A binder for this site on adenylate kinase from Bifidobacterium longum has to deal with mixed chemistry: exposed hydrophobic side chains lie among acidic and basic ones, spread over helices and loops. The structures and binding effects described here are model predictions, so experiments might show something different.

Target sequence: MRLLIMGPQGVGKGTQAALLAEHFNIPTISTGDIFRYNIKNKTELGLEAMSYTDKGELVPDSLTNKIVKDRLAKEDCKNGWILDGYPRNAAQVTALDEMLADLDTPLDHVVALEAARDVLLERMKKRAAEQGRADDTPEAIAKRLETYEKETAPLLDIYEARGLLVVVNGVGDIDEISGRIISHLE

Starting minibinder, 70 residues: MTYEEIKKERTERLKELLRKRGKEGFIPEMEREVEEKLKRAPDPNDLEELRQAFALVHADLQFGDFFSDQ

Predicted starting complex, target first:
């Protein structure tokens, strides 16, 4: 099973990804974790990434694509994976298509978790208070949701047109949501 | 450049990146995370530990929960 997982901040995407990973016995892969591993371990790709972060510049897509491809080619990914945080734009969708064709590992589904804006705002506000992140203002949280919608909607349209998109209501108990996701995939 | 001059310069580069991306509300958390990583460094005066701390915070901002808002 090879999945993308998408959803706005506060929807519980990480929790659901972990449950899916356990159910299918496949790794969860986040773009942030890949970069942290390569930077910490001073791999060739990690050192290249640091040439950009040393300058305060965004890491370019060409390097991001290489790091993702390197990760998906690992032995622990041979039976599938759940990818979080990539792709983030149409060019990266094309790059993913090419790397999955090269690996002969087609994508099975794109799982998009959704929830009403007010539900997401309340969850993020509660999480910020619990983690002592009192500097997360309602305005900053609202802006993050707006950014997600603008950046992600075109990607969902692409995957919907391919018949790969699975939209799931992210409101409810953790196990109830997990059951909804699995019912669409099996 | 001295350790402190490099640290200040890299902090300002991350602040400018956040402002440019409309994410200046993350500046306090960015500064806090840099200090936490430097506190845990085996050698706090090592320029390589400084580089790595800033790179890890940058990765969290660009690809983690901060910039992606995933």
């Amino acid at each position: 099973m090879r999945l993308l997982i998408m959803g706005p901040q506060g929807v519980g995407k990480g929790t659901q990804a972990a449950l899916l990973a356990e159910h299918f016995n496949i790794p969860t892969i986040s773009t942030g974790d890949i970069f942290r591993y390569n930077i910490k371990n001073k791999t060739e790709l990690g050192l290249e990434a640091m040439s950009y972060t040393d300058k305060g510049e965004l890491v370019p897509d060409s390097l991001t694509n290489k790091i993702v491809k390197d990760r998906l080619a690992k032995e622990d990914c041979k039976n599938g994976w759940i990818l979080d945080g990539y792709p983030r734009n149409a060019a990266q969708v094309t790059a993913l298509d090419e790397m999955l064709a090269d690996l002969d590992t087609p994508l099975d589904h794109v799982v998009a978790l959704e929830a009403a804006r007010d539900v997401l705002l309340e969850r993020m506000k509660k999480r910020a208070a619990e983690q002592g992140r009192a500097d997360d203002t309602p305005e900053a949280i609202a802006k993050r949701l707006e950014t997600y919608e603008k950046e992600t909607a075109p990607l969902l349209d692409i995957y919907e047109a391919r018949g790969l998109l699975v939209v799931v209501n992210g409101v409810g108990d953790i196990d109830e949501i997990s059951g909804r996701i699995i019912s669409h995939l099996e | 450049m001295t350790y402190e001059e490099i640290k200040k310069e890299r902090t300002e580069r991350l602040k400018e990146l956040l402002r440019k991306r409309g994410k200046e509300g993350f500046i306090p958390e960015m500064e806090r995370e840099v200090e936490e990583k430097l506190k845990r460094a085996p050698d706090p005066n090592d320029l390589e530990e400084l580089r790595q701390a800033f790179a890890l915070v940058h990765a969290d901002l660009q690809f983690g929960d901060f910039f992606s808002d995933q």

Each candidate was made from, and compared with, the best design so far, which I call the reference. Substitutions always refer to the binder.

For R10L with H58V, the predicted binding verdict was neutral. In helix 1, leucine still touched target D54 but gave up the salt bridge. In helix 3, valine kept target T53 while losing G56 and the hydrogen bond to the E57 backbone. The pose shifted, yet neither polar interaction seemed essential.

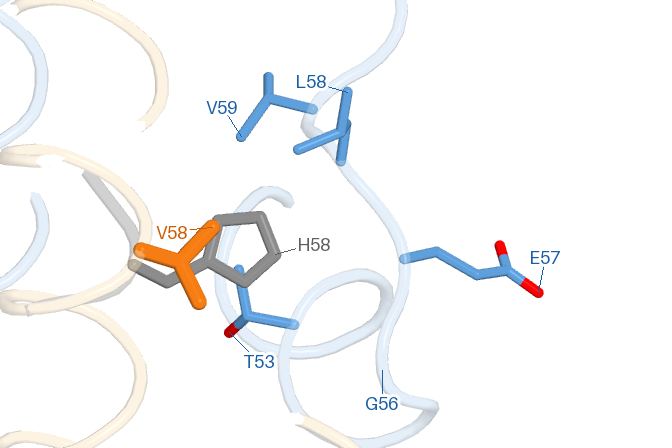
H58V near target T53 and E57, with the old side chain gray, the new one orange and target residues blue. Each close-up shows one of several predicted models, with close polar atoms joined by dashes; some don't hold up in repeat predictions, and the text doesn't count them.

Carrying R13D and A55Q, the binder was predicted to bind worse than the reference. D13 lost arginine's hydrogen bond to the target D54 backbone, and binder R10 lost its salt bridge. Q55, in helix 3, traded target I39 for a hydrogen bond to D54. Added negative charge near an aspartate, or lost hydrophobic packing, could have been responsible.

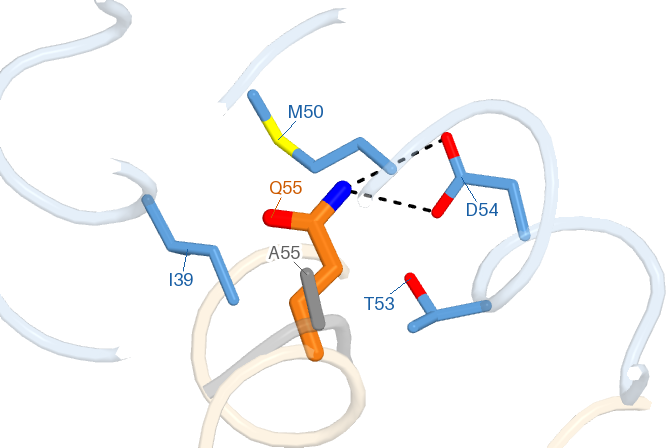
A55Q among target I39, M50, T53 and D54.

On this prediction, L56P with A59L would make binding much weaker. L56 had rested against target R36, I39 and K40, whereas proline only grazed R36. Although L59 reached target F35, I39 and T53, the pose moved. Proline may have distorted helix 3, or leucine may have crowded the site.

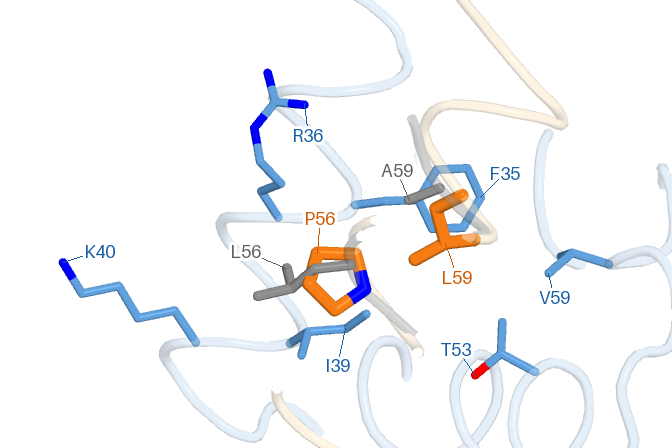
A59L and L56P facing target F35, R36, I39 and K40.

With G22D, P28R, E48K and Q62L in place, modelled binding was far weaker. No reliable complex emerged, so the new contacts could not be read. Leucine cannot reproduce the side-chain hydrogen bond from Q62 to the target V59 backbone, but any of the four could have contributed.

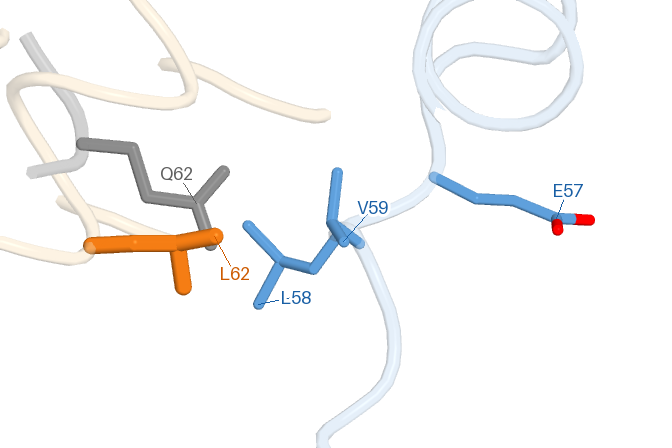
Q62L beside target E57, L58 and V59.

Looking at R10H, E29N, E48Y and D69W, the computed verdict was neutral. N29, in helix 2, exchanged a salt bridge to target R133 for hydrogen bonds to D135 and D136. Y48 met target K42 and M50, and W69 in the tail reached target Q9, R144, T147 and Y148. Losses, including the salt bridge at position 10, may have offset these gains.

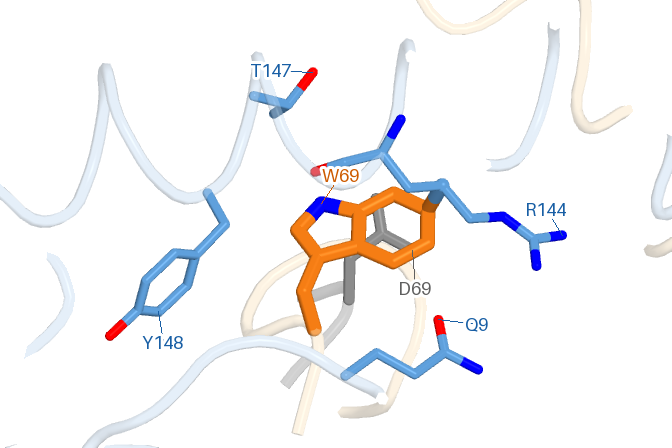
D69W with target Q9, R144, T147 and Y148.

Carrying R13K and H58F, the binder was expected to bind like the reference. Lysine moved the hydrogen bond from the backbone of target D54 to that of K55. Phenylalanine preserved histidine's packing against target T53, G56 and E57, again suggesting that its hydrogen bond was dispensable.

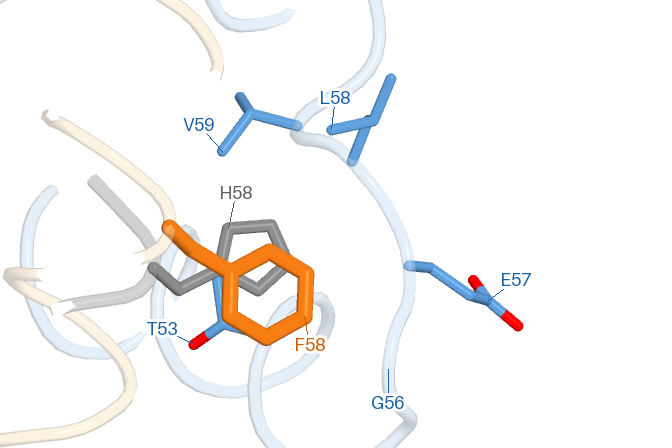
H58F against target T53, G56 and E57.

By prediction, R21Y with A59V would make binding stronger, and this candidate became the reference. Y21, in helix 1, lay against target L58 as arginine had. At position 59, alanine had scarcely reached target F35 and I39, while valine packed against both. Better filling of that hydrophobic patch was plausible, though neither substitution was tested alone.

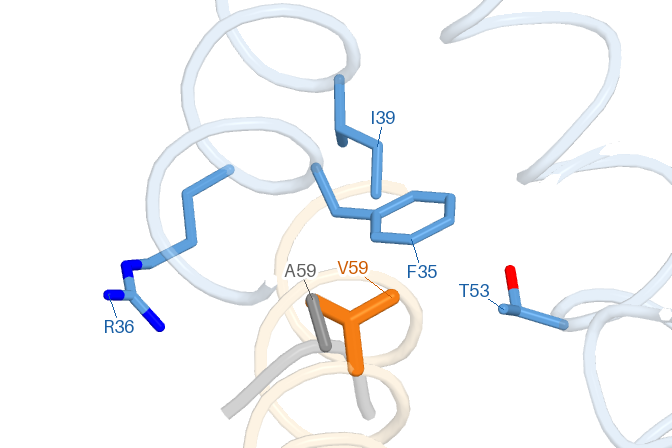
A59V facing target F35, R36, I39 and T53.

With E48Y and F67D in place, predicted binding was about the same as for the new reference. Y48 added target M50 to its K42 contact, and D67 in the tail hydrogen-bonded to target Q9 and paired with R127. The extra contacts brought no evident benefit.

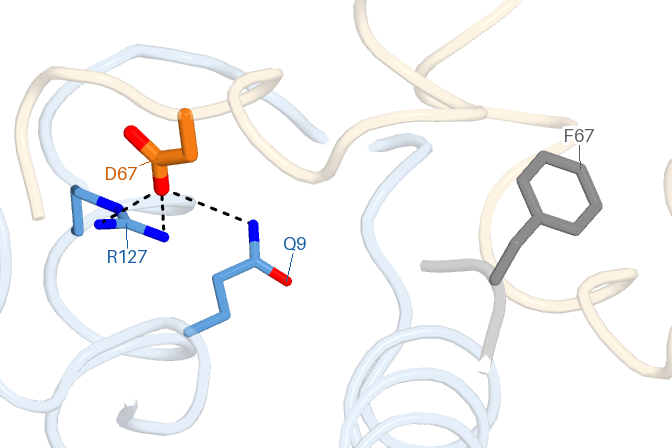
F67D near target Q9 and R127, with the old binder laid onto the new pose.

For G25V with D65G, the modelled verdict was also neutral. Valine gave helix 2 contacts with target E139, A140 and K143 where glycine had held none steadily, while loop position 65 stayed peripheral. The contacts did not explain why nothing was gained.

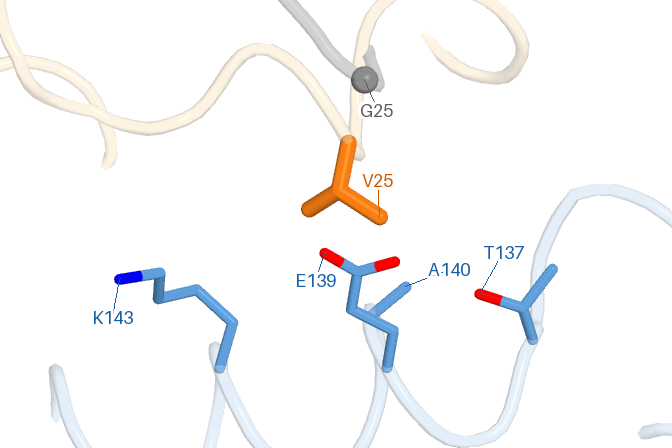
G25V beside target E139, A140 and K143.

Carrying Y21I, R51L, A55N and Q62I, the binder was predicted to bind worse. I21 retained target L58, but L51 left target M50. N55 swapped target I39 for hydrogen bonds to T53 and D54, and I62 lost both packing and hydrogen bonding with target V59. This echoed the earlier setbacks involving positions 55 and 62 without isolating either.

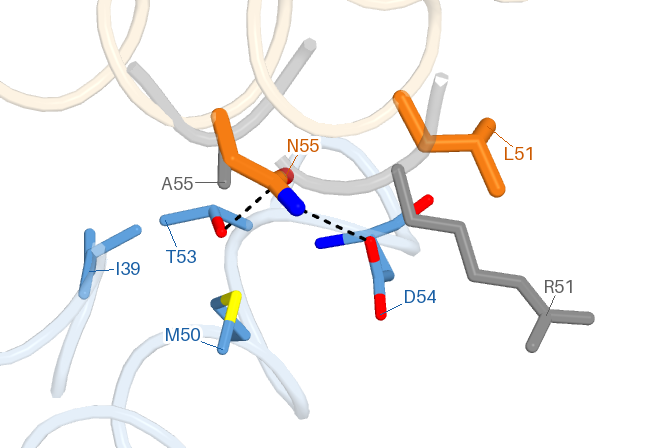
A55N and R51L near target I39, M50, T53 and D54.

On this prediction, L17S with G64Y would leave binding about unchanged. Serine replaced a hydrophobic contact between helix 1 and target L58 with a hydrogen bond to the G56 backbone. Y64, at the end of helix 3, engaged target R88, T147 and E151. The changes may have cancelled, or each mattered little.

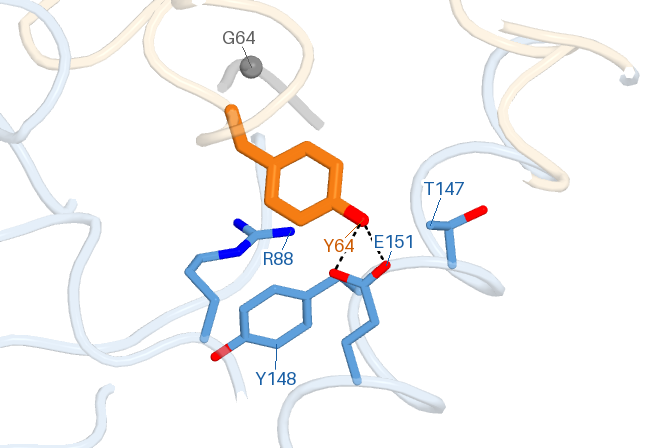
G64Y among target R88, T147, Y148 and E151.

With L17A and Q52V in place, computed binding stayed near the reference. Alanine touched target G56 instead of L58, and valine dropped glutamine's hydrogen bond to the target I39 backbone. Both positions appeared tolerant.

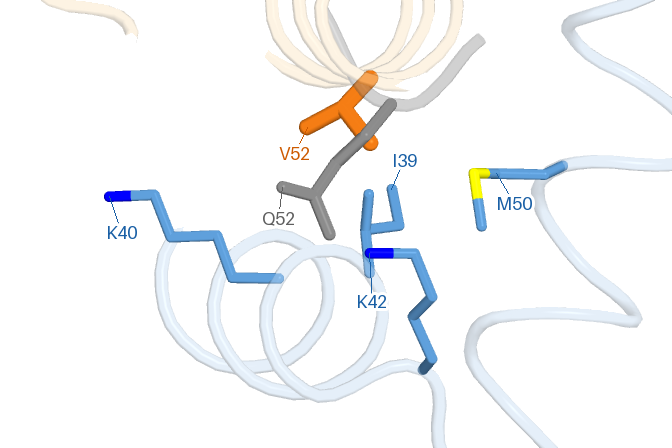
Q52V near target I39, K40, K42 and M50.

Looking at R10Y with D60Y, the predicted verdict was strongly unfavorable. The pair removed two salt bridges, from R10 to target D54 and from D60 to target R36, and the binder had no dependable placement. Since leucine and histidine had been tolerated at position 10, the loss of D60 or the bulk of tyrosine seemed likelier causes than the loss of arginine.

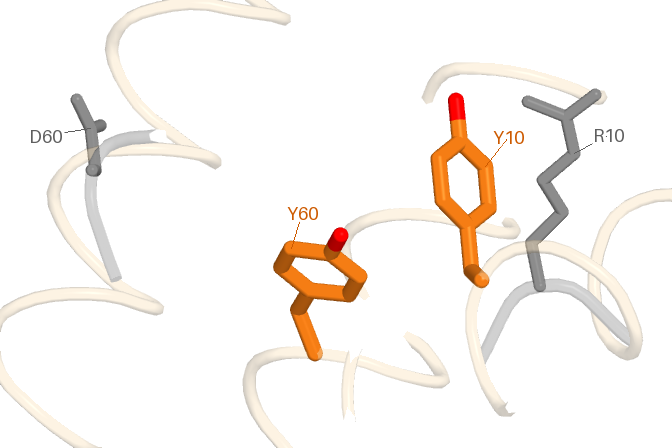
R10Y and D60Y, with the old binder laid onto the new pose and no target residue close enough to draw.

Carrying R13Y, G25V, R51E and Q52E, the binder was predicted to bind better, and all four were carried forward. Y13 spread across target D54, K55 and G56, and V25 again met target E139, A140 and K143. E51 largely withdrew from target M50, while E52 leaned on target K40 and formed a salt bridge with K42. An acid suits those lysines, but credit could not be divided, and G25V had already appeared in a neutral candidate.

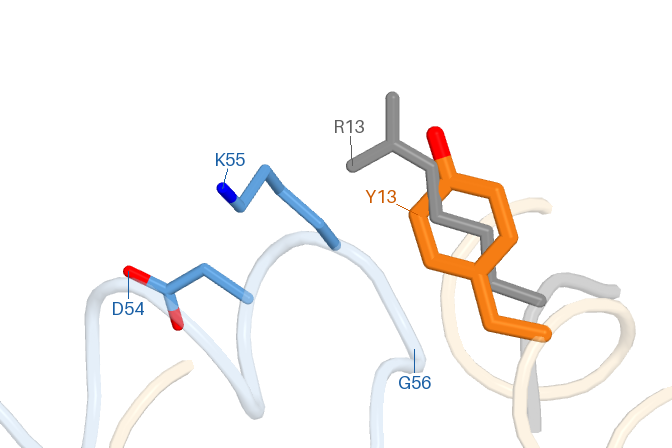
R13Y against target D54, K55 and G56.

As modelled, E29N, E51Y, G64Q and D69Q would make little difference to binding. N29 relieved the like-charge contacts with target D135 and D136 but surrendered a salt bridge to R144, perhaps an even trade. Y51 and Q64 remained marginal, while Q69 reached target P87, Y148 and T152.

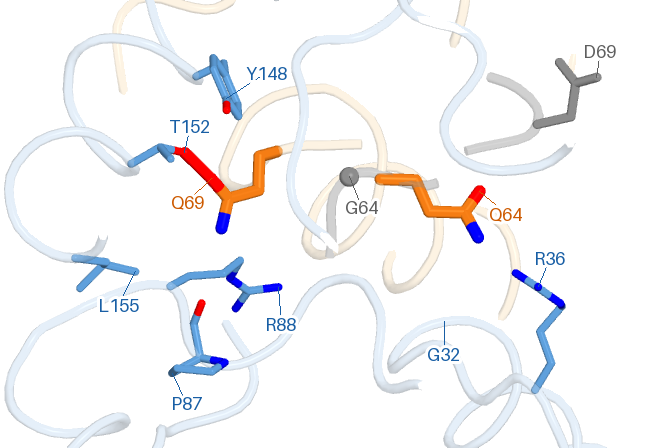
D69Q and G64Q near target R36, P87, Y148 and T152, with the old binder laid onto the new pose.

With L17M, F26E, S68G and Q70W in place, expected binding was about the same. M17 kept target L58, W70 joined it there, and G68 made little contact. In helix 2, E26 lost the ring's packing against target A140 and K143 but gained a salt bridge to R144, which may have compensated.

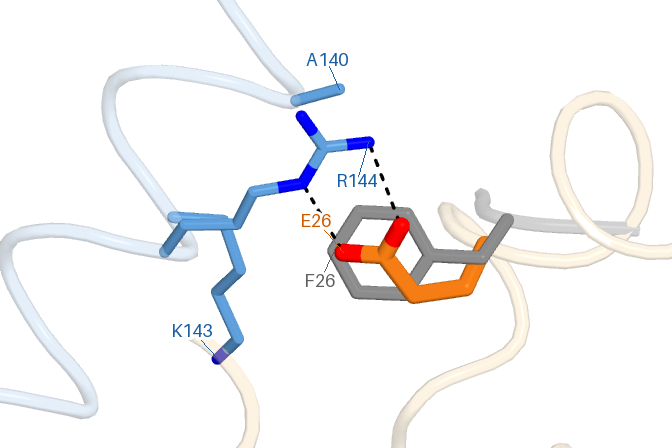
F26E beside target A140, K143 and R144.

For V59I with D65G, the predicted verdict was slightly favorable, making this the reference. Isoleucine kept target F35 and I39 and extended to G32, while G65 gave up a salt bridge to target R36 and a hydrogen bond to the G32 backbone. One extra carbon probably filled the patch a little better, although D65G may also have contributed.

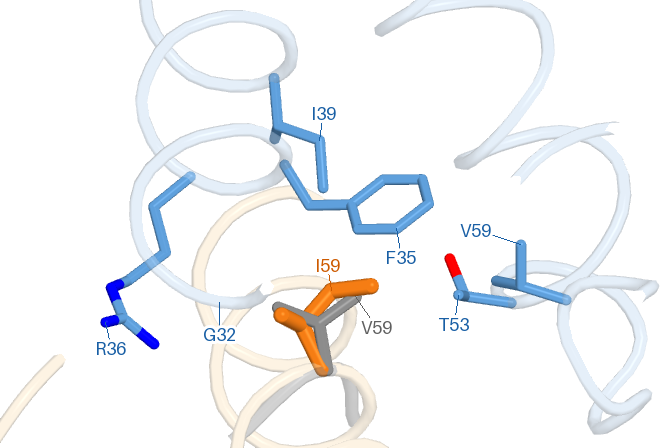
V59I facing target G32, F35 and I39.

Carrying R10Y and V25M, the binder was predicted to bind far worse. Y10 touched target D54 without arginine's salt bridge or hydrogen bond, and M25 kept target A140 and K143 but lost E139. Both candidates containing R10Y fared badly, which cast suspicion on tyrosine there without clearing methionine.

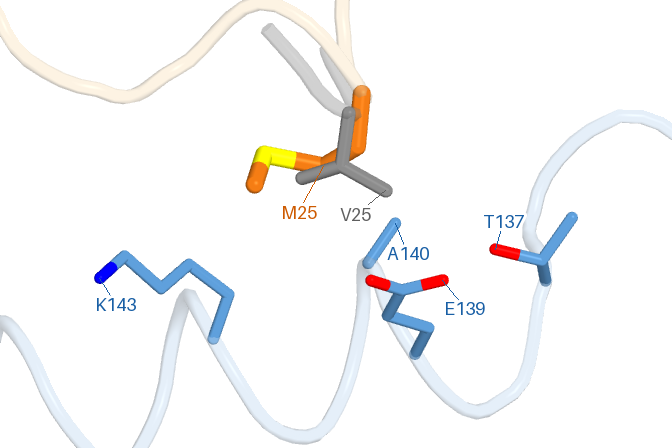
V25M near target E139, A140 and K143.

The best design overall combined R13Y, R21Y, G25V, R51E, Q52E, A59I and D65G, and it ranked far above the start in predicted binding.

Final sequence: MTYEEIKKERTEYLKELLRKYGKEVFIPEMEREVEEKLKRAPDPNDLEELEEAFALVHIDLQFGGFFSDQ

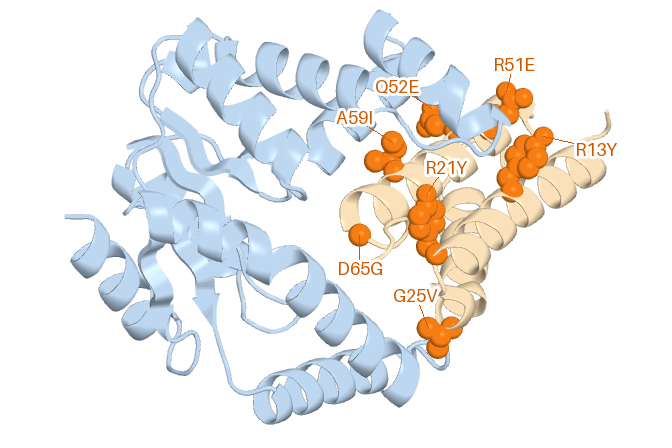
The final complex, with the target pale blue, the binder pale orange and side chains that differ from the start as orange spheres.

The predictions favored a hydrophobic face on helix 3: small A55, L56 and a β-branched residue at 59 around target F35 and I39, with F63 alongside. They favored keeping D60 opposite target R36 and Q62 at the target V59 backbone. Around that core, the preferred design placed R10 and aromatic Y13 at target D54 to G56, V25 near target A140, and acidic E52 beside target K42.

Binder positions 17, 29, 48, 58 and 64 and the tail accepted varied chemistry, and extra contacts there earned little. The predictions disfavored combinations containing proline at 56, larger polar residues at 55, aliphatic residues at 62, or tyrosine at 10 or 60, though each of these was seen only alongside other substitutions.